Mutating an antibody Fv against a STAS domain protein

The target is a STAS domain-containing protein from Actinomycetes, and the sequence used here may be one domain of it. The binding site spans two helices, the loop-rich stretch between them and a few charged residues nearby.

Target sequence: MGLAGARGVVRLVNTSGRGVLCLAGDVTEQVVAEFHTDHGREPHPVDAVDAGSVTAPSPAALDLVLDHLDAAARQGRVITVRRSPAVVRLLATARRT

Starting Fv: VH: QVQLVQSGAEVKKPGSSVKVSCKASGGEFFDSLISWVRQAPGQGLEYLGWILVLRGTTKYNEKFKGRVTITADKSTSTAYMELSSLRSEDTAVYYCARESLDEDPNGDTDYYWGQGTMVTVSS VL: DVVMTQSPLSLPVTLGQPASISCRSSQSLLYSDGDQNLYWFQQRPGQSPRRLIYKGSNRSSGVPDRFSGSGSGTDFTLKISRVEAEDVGVYYCMQTVQYPYTFGQGTKLEIK

The predicted pose of the binder on its target:
Amino acid sequence: MGLAGARGVVRLVNTSGRGVLCLAGDVTEQVVAEFHTDHGREPHPVDAVDAGSVTAPSPAALDLVLDHLDAAARQGRVITVRRSPAVVRLLATARRT
Amino acid sequence: QVQLVQSGAEVKKPGSSVKVSCKASGGEFFDSLISWVRQAPGQGLEYLGWILVLRGTTKYNEKFKGRVTITADKSTSTAYMELSSLRSEDTAVYYCARESLDEDPNGDTDYYWGQGTMVTVSS
Amino acid sequence: DVVMTQSPLSLPVTLGQPASISCRSSQSLLYSDGDQNLYWFQQRPGQSPRRLIYKGSNRSSGVPDRFSGSGSGTDFTLKISRVEAEDVGVYYCMQTVQYPYTFGQGTKLEIK
């Protein structure tokens, strides 16, 4: 697993019955669009988001993560996000003024 | 570190509304879940609803059927809970609670409660 | 709604002695990864609640090691190995398996 400089990926992973939306590397708008092509645009029922290996998140990557968090919250479920420093920085700049 | 400071006590008449504020300081607000819970005098705890702050996504306890509205203002790091059509049985201490969505490897998150706001509904 | 039932509701304890509080849920709180969707809170007199235990058995940061949580499925226990004066208050369990989240009735711990 190469973290620095790796091309991005978004995957749905089942680990011991736990569904996880995993993001890693340089998650561009194209990477997200390819994920939507493969899996549809509707949020998936996941238990967590793992973005700990993301080196460069696009705004589309942030939207993807938030779409899953919001969908879970509407259903009365809280899911959490493992974050990389790059993801933390992007979330901090996502404020609405 | 993280503190939640709620607005002061209120005395209200039946049929009116109350809006309680919950201001966060000393931490990040925008990636938080803010929950509202109440405690009637001498009673246990009852969940009202929550808000995911960044996009304002809410979920309410159906028991309150449209009487509860939860909002957040990211620019002031303040969440609000408004309860309308007040009844005497709504007399309670109202708490906000903040949970960070950033989970550590052990599955722990930061979880803090405000100091509470007494709302008294009487004629 | 998931019903949470605590026992006892009143728990007088001599200082230095152990205390045990039971919480039973009307349905399993087990998550698919083996974690329990159960939390314990302490509310000291005149204060807001604070979280003691998350996911059934894990102590929150800053909680003394005399507090421990155990159990699984529908039956959970909070134990205090040696009760201290500062432990006076009401203890609540809360489930997070199904919205709305619900609490047990509370157990009032008092020093005899």
């Amino acid at each position: 697993m190469g973290l620095a400089g790796a091309r991005g990926v978004v995957r749905l992973v089942n680990t011991s019955g736990r569904g996880v939306l995993c993001l890693a590397g340089d998650v561009t708008e194209q990477v997200v669009a390819e994920f939507h092509t493969d899996h549809g645009r509707e949020p998936h029922p996941v238990d967590a988001v793992d973005a700990g290996s993301v080196t460069a998140p696009s705004p589309a990557a942030l939207d993807l993560v938030l779409d899953h968090l919001d969908a879970a919250a509407r259903q009365g479920r809280v899911i959490t996000v493992r974050r990389s420093p790059a993801v933390v920085r992007l979330l901090a700049t996502a404020r609405r003024t | 570190q993280v503190q939640l400071v709620q607005s002061g006590a209120e005395v209200k008449k039946p049929g009116s509304s109350v809006k309680v504020s919950c201001k966060a300081s000393g931490g990040e607000f925008f990636d938080s879940l803010i929950s509202w819970v109440r405690q009637a005098p001498g009673q246990g705890l009852e969940y009202l609803g929550w808000i995911l702050v960044l996009r304002g996504t809410t979920k309410y306890n159906e028991k309150f059927k449209g009487r509860v509205t939860i909002t957040a203002d990211k620019s002031t790091s303040t969440a609000y809970m408004e309860l309308s059509s007040l009844r005497s049985e709504d007399t309670a201490v109202y708490y906000c609670a903040r949970e960070s969505l950033d989970e550590d490897p052990n599955g722990d998150t930061d979880y803090y409660w405000g100091q509470g706001t007494m709302v008294t509904v009487s004629s | 709604d998931v019903v949470m039932t605590q026992s006892p509701l009143s728990l007088p304890v001599t200082l230095g002695q152990p205390a045990s509080i039971s919480c039973r849920s009307s349905q399993s709180l087990l998550y698919s990864d083996g974690d329990q969707n159960l939390y314990w809170f302490q509310q000291r007199p005149g204060q807001s609640p604070r979280r003691l235990i998350y996911k059934g058995s894990n102590r929150s940061s800053g909680v003394p090691d005399r507090f421990s949580g155990s159990g699984s499925g529908t039956d959970f226990t909070l134990k205090i190995s040696r009760v201290e004066a500062e432990d006076v208050g009401v203890y609540y369990c809360m489930q997070t398996v199904q919205y709305p989240y619900t609490f047990g009735q509370g157990t009032k711990l008092e020093i005899k």

Numbering is sequential along each chain; antibody residues are marked VH or VL, and unmarked residues belong to the target. All structures and binding effects described here are computed predictions rather than measurements. In the starting model, the second VH binding loop lies along the helix bearing Leu66 and Asp70, the first reaches Leu91, and the third runs beside Val81. VL meets Arg18 and Asp47. Each trial mutates the best design so far, called the parent.

Trial 1 makes VH F30S + L33V, and the complex is predicted to be far less tight than the parent's. VH Phe30 rests on Leu91, whereas the serine meets Arg95; the valine keeps the leucine's contact with Val78. A small polar side chain may cover Leu91 poorly, although the two mutations are not separated here.

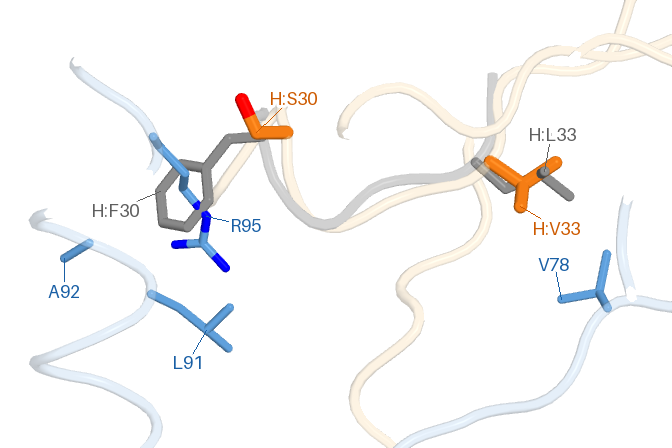
VH F30S + L33V near Val78, Leu91 and Arg95, with old side chains gray, new ones orange and target residues blue. Throughout, dashed lines are the polar contacts of just the one model drawn; only those that persist from model to model count as bonds in the text.

In trial 2, VL Y31H + D33L yields a looser predicted binder. The histidine still touches Asp47 but lacks the tyrosine's hydrogen bond to it. The leucine gives up a salt bridge with Arg18 and also lies against Asp47. Together, the new side chains probably match this charged patch less well.

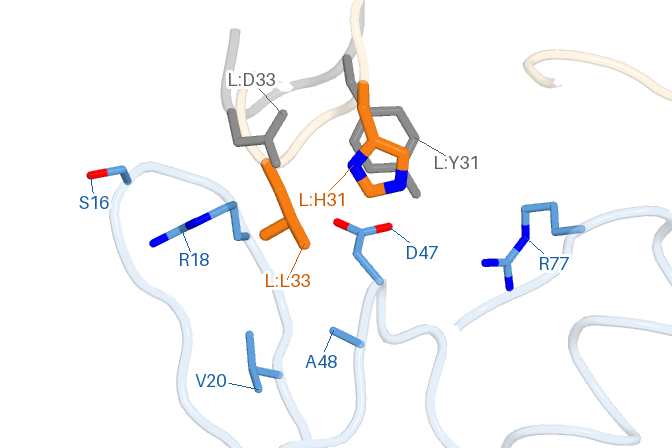
VL Y31H + D33L with Arg18, Asp47 and Arg77.

Trial 3 tests VH L54M + K59A, whose computed affinity sinks far below the parent's. In the parent, VH Leu54 touches Leu66, while VH Lys59 hydrogen-bonds to the Arg74 backbone and lies along Gln75 and Gly76. Alanine is too short to do the lysine's work, but the variant cannot be placed reliably on the target, so the cause remains uncertain.

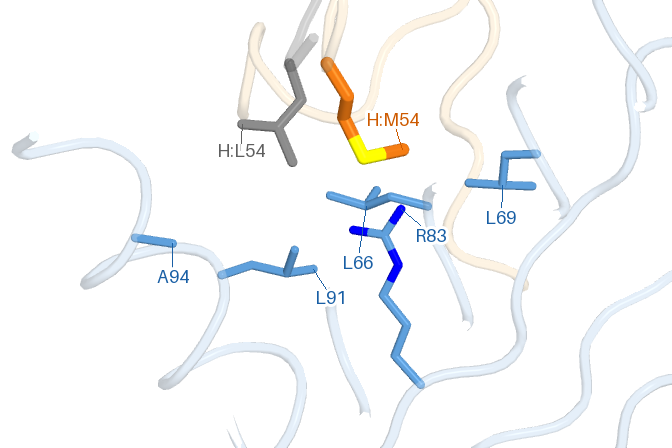
VH L54M with Leu66, Leu69 and Leu91.

In trial 4, with VH D102L + VL N37Y, predicted recognition of the target is far better. VH Asp102 touches only Arg83, whereas the leucine reaches Val81 and Leu91 as well. Its neighbor, VH Glu103, gains a backbone hydrogen bond with Val81 and packing against Val81 and Arg82. The new VL tyrosine only grazes Arg77. Nonpolar burial and closer backbone pairing plausibly outweigh two lost links, the VH Asp31 salt bridge to Arg83 and the VL Tyr31 hydrogen bond to Asp47. Both mutations are carried forward.

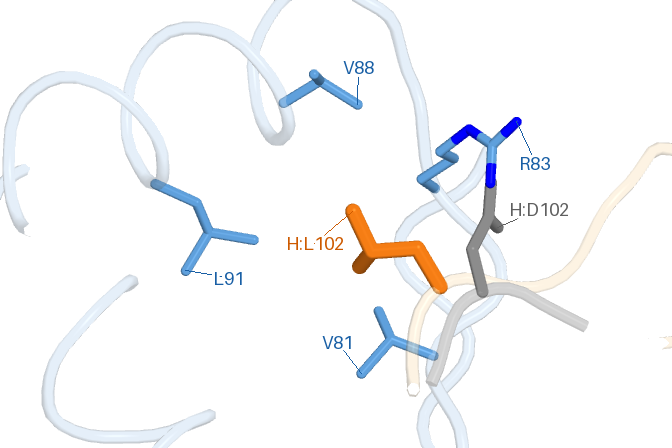
VH D102L with Val81, Arg83, Val88 and Leu91.

Trial 5 adds VH E28I + D31V, and the modelled complex is tighter than the parent's. VH Glu28 forms a salt bridge with Arg95 in the parent, and VH Asp31 has no steady partner. Both replacements settle against Leu91, suggesting that enclosing this leucine in hydrocarbon is worth more than the ion pair. This variant becomes the parent.

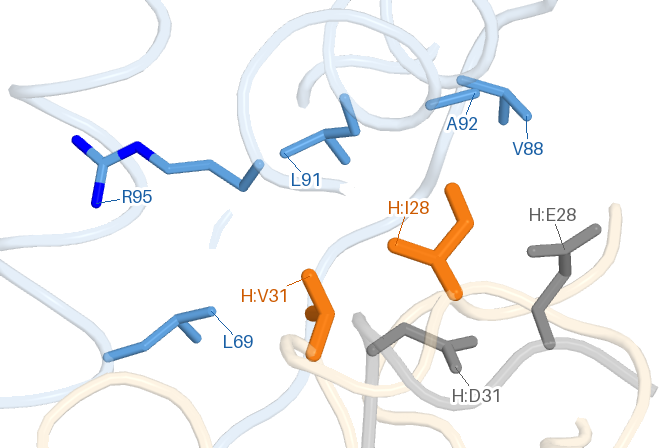
VH E28I + D31V with Val88, Leu91 and Arg95.

In trial 6, VH L102E + E103Q is predicted to yield a far looser binder. The glutamine preserves the contacts of VH Glu103. The new glutamate gains a salt bridge with Arg83 but leaves Leu91, as do VH Ile28 and VH Phe30. The likeliest reading is that a charge disrupts the nonpolar cluster, at a cost the salt bridge cannot repay.

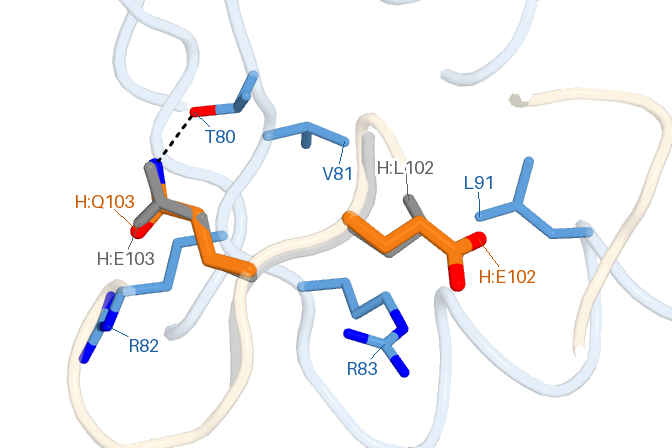
VH L102E + E103Q with Thr80, Val81, Arg83 and Leu91.

Trial 7 introduces VL S32N + S60D, and the expected affinity stays about level. Asparagine, like serine, only brushes Ser16 and Gly17, and VL position 60 has no lasting target contact with either side chain. Neither position is much engaged, and the parent is kept.

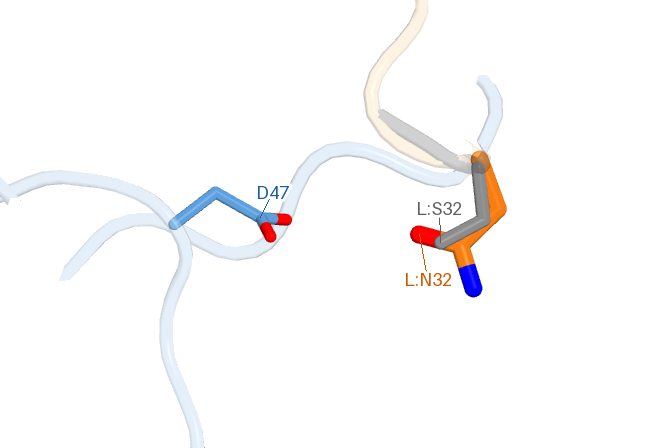
VL S32N with Asp47.

In trial 8, with VH F30V + R55N, modelled recognition is essentially intact. The valine keeps Arg95 but loses Leu91. The asparagine replaces salt bridges to Asp67 and Asp70 with a hydrogen bond to Asp70. Those bridges appear dispensable, and the parent's other nonpolar residues may cover Leu91 adequately.

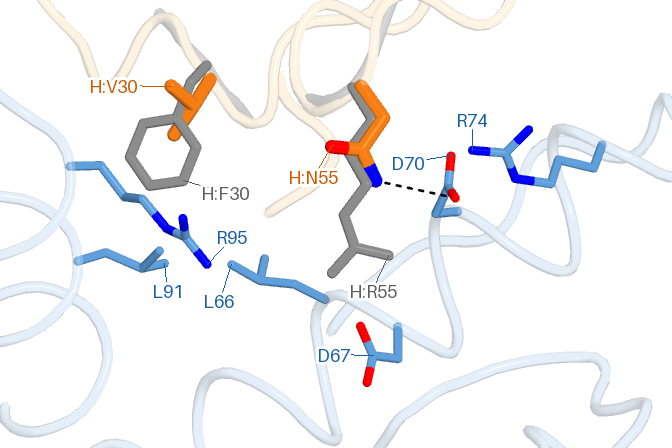
VH F30V + R55N with Asp67, Asp70, Leu91 and Arg95.

Trial 9 makes VH F30I + L54F, giving a complex predicted to be about as tight as the parent's. The isoleucine meets Arg96 instead of Leu91 and Arg95, while the new phenylalanine takes over the contact with Leu66. That part of the helix seems to accept either an aliphatic or an aromatic partner.

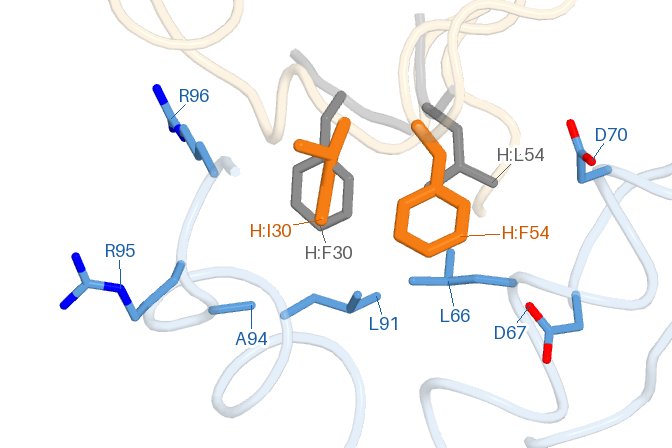
VH F30I + L54F with Leu66, Leu91, Arg95 and Arg96.

In trial 10, VH R55G + VL D33S yields a binder computed to be roughly equivalent to the parent. Glycine abandons the salt bridges to Asp67 and Asp70. Serine stays against Arg18 but loses a salt bridge that VL Asp33 makes with Arg77 in this parent. Each old residue also sits near a like charge, Arg74 and Asp47 respectively, so relief of repulsion may offset the lost attraction.

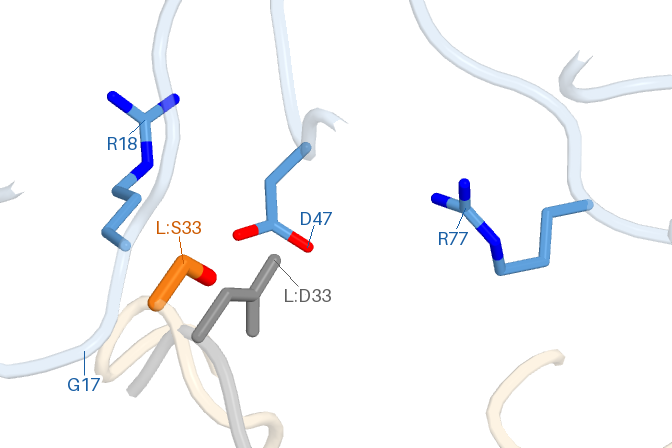
VL D33S with Arg18, Asp47 and Arg77.

Trial 11 tests VH V31L + L33V, whose predicted affinity remains close to the parent's. VH position 31 still touches Leu91, and VH position 33 still touches Val78. Both nonpolar contacts apparently tolerate a size change of one carbon.

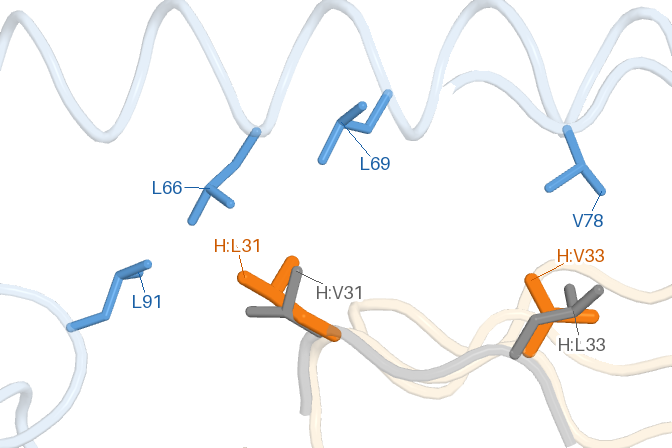
VH V31L + L33V with Val78 and Leu91.

In trial 12, with VH F30M + VL S32G, computed recognition is about unchanged. Methionine lightly touches Leu66, Leu91 and Arg95, where phenylalanine presses on the latter two. Glycine skims Ser16 and Gly17 much as serine does. Close packing at VH position 30 again looks unnecessary in this parent.

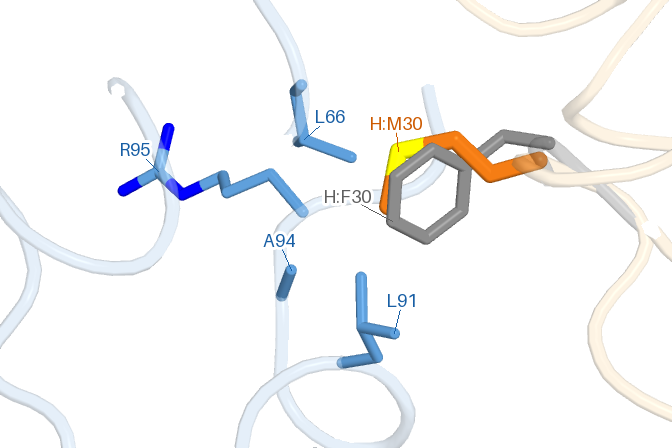
VH F30M with Leu66, Leu91 and Arg95.

Trial 13 combines VH E103Y + VL Y37T, and the modelled complex is less tight than the parent's. The new VH tyrosine maintains backbone pairing but loses the glutamate's hydrogen bond to Thr80. The threonine loses the hydrogen bond that VL Tyr37 makes to Arg77 in this parent, and the VL Asp33 salt bridge to Arg77 also disappears. Either set of polar losses could account for the decline.

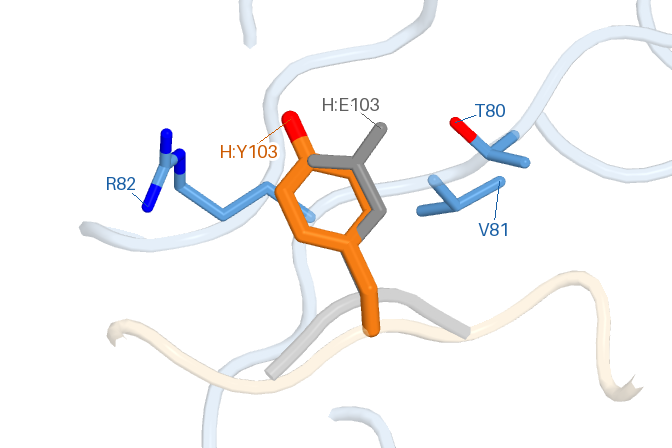
VH E103Y with Thr80, Val81 and Arg82.

In trial 14, VH R55G + VL D33N yields a binder expected to be comparable to the parent. Both positions lose their salt bridges, but the glycine backbone hydrogen-bonds to Asp70, and the asparagine turns a like-charge encounter with Asp47 into a hydrogen bond. Neutral contacts seem to serve about as well here.

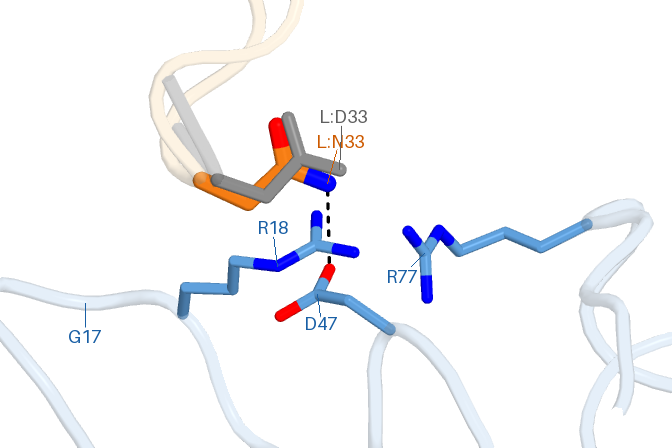
VL D33N with Arg18, Asp47 and Arg77.

Trial 15 introduces VH L52N + T57H, and predicted affinity stays roughly level. The asparagine retains Ala73 but loses Leu69. The histidine reproduces the threonine's hydrogen bond to Asp70 and its contacts with Ala73 and Arg74, which may explain why little changes.

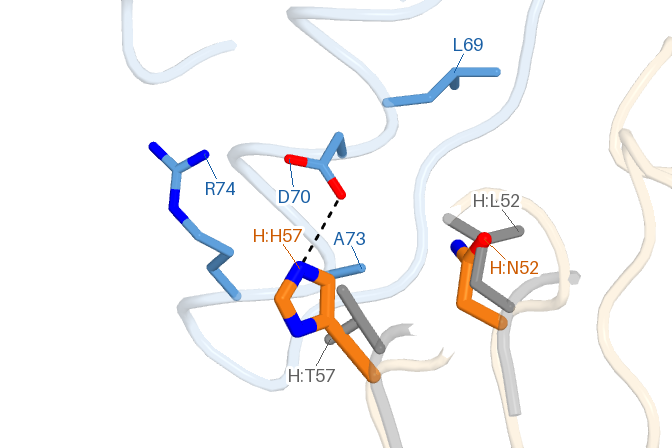
VH L52N + T57H with Leu69, Asp70, Ala73 and Arg74.

In trial 16, with VH W50Y + E103D, predicted recognition is poorer. The tyrosine keeps Ala73 and Val78 and adds a hydrogen bond to the Ala73 backbone, but loses Gly76. The aspartate keeps the glutamate's hydrogen bonds and adds one to the Arg82 backbone, yet loses packing against Val81. The smaller side chains may fill the interface less well, despite the extra bonds.

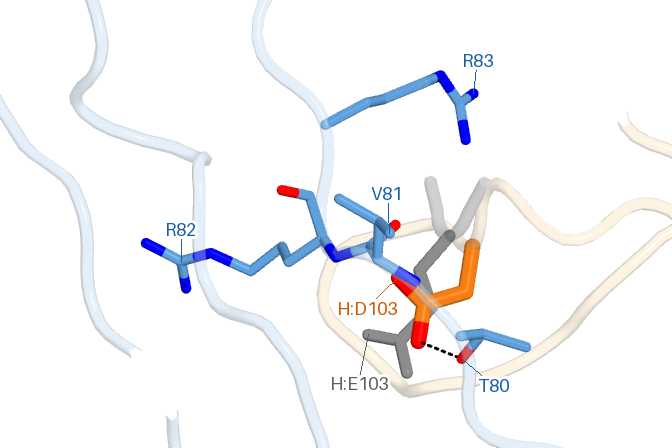
VH E103D with Thr80, Val81, Arg82 and Arg83.

Trial 17 makes VH F30I + L33V, and the complex is computed to be about as tight as the parent's. The isoleucine leaves Arg95 and just reaches Leu91, while the valine holds Val78. This tolerance of VH L33V points toward the serine as the difficulty in trial 1, although that trial has a different parent.

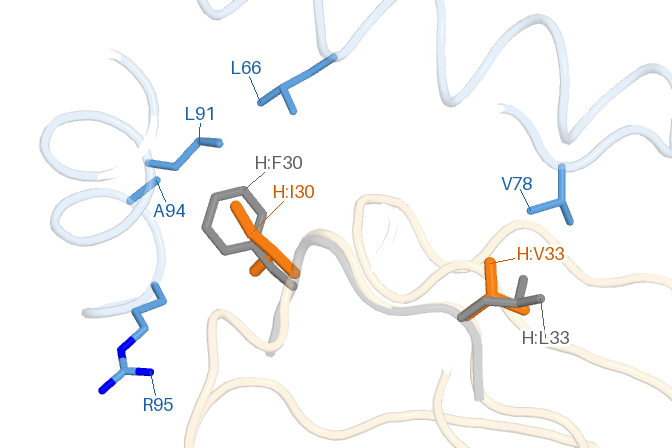
VH F30I + L33V with Val78, Leu91 and Arg95.

The best design is the variant from trial 5, carrying VH E28I + D31V + D102L and VL N37Y. It is predicted to bind far better than the starting Fv, and its interface is modelled with confidence.

Final Fv: VH: QVQLVQSGAEVKKPGSSVKVSCKASGGIFFVSLISWVRQAPGQGLEYLGWILVLRGTTKYNEKFKGRVTITADKSTSTAYMELSSLRSEDTAVYYCARESLLEDPNGDTDYYWGQGTMVTVSS VL: DVVMTQSPLSLPVTLGQPASISCRSSQSLLYSDGDQYLYWFQQRPGQSPRRLIYKGSNRSSGVPDRFSGSGSGTDFTLKISRVEAEDVGVYYCMQTVQYPYTFGQGTKLEIK

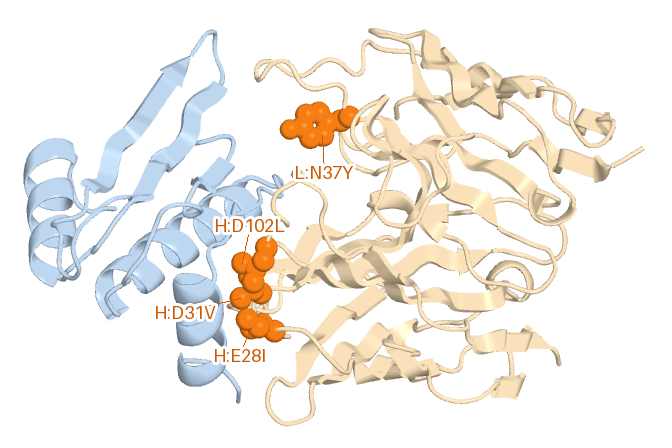
The whole final complex, with the target pale blue, the Fv pale orange and side chains that differ from the start as orange spheres.

The predictions favor, above all, nonpolar side chains around Leu91, supplied here by VH Ile28, Val31 and Leu102, with phenylalanine, valine, isoleucine or methionine at VH position 30. They also favor backbone pairing of VH Leu101 and Glu103 with Val81, the glutamate's hydrogen bond to Thr80, the broad ring of VH Trp50 over Ala73, Gly76 and Val78, and VL Tyr37 beside Arg77. VH Lys59 and VL Tyr31 are prudent to keep, along with leucine or phenylalanine at VH position 54. Because the mutations come in pairs, these individual assignments are inferences.

The salt bridges of VH Arg55 and VL Asp33 appear replaceable by small or polar neutral residues. The changes to avoid are those seen in the weaker predicted binders, chiefly an acidic residue at VH position 102, serine at VH position 30, leucine in the charged patch facing VL position 33, and smaller side chains at VH positions 50 and 103 together.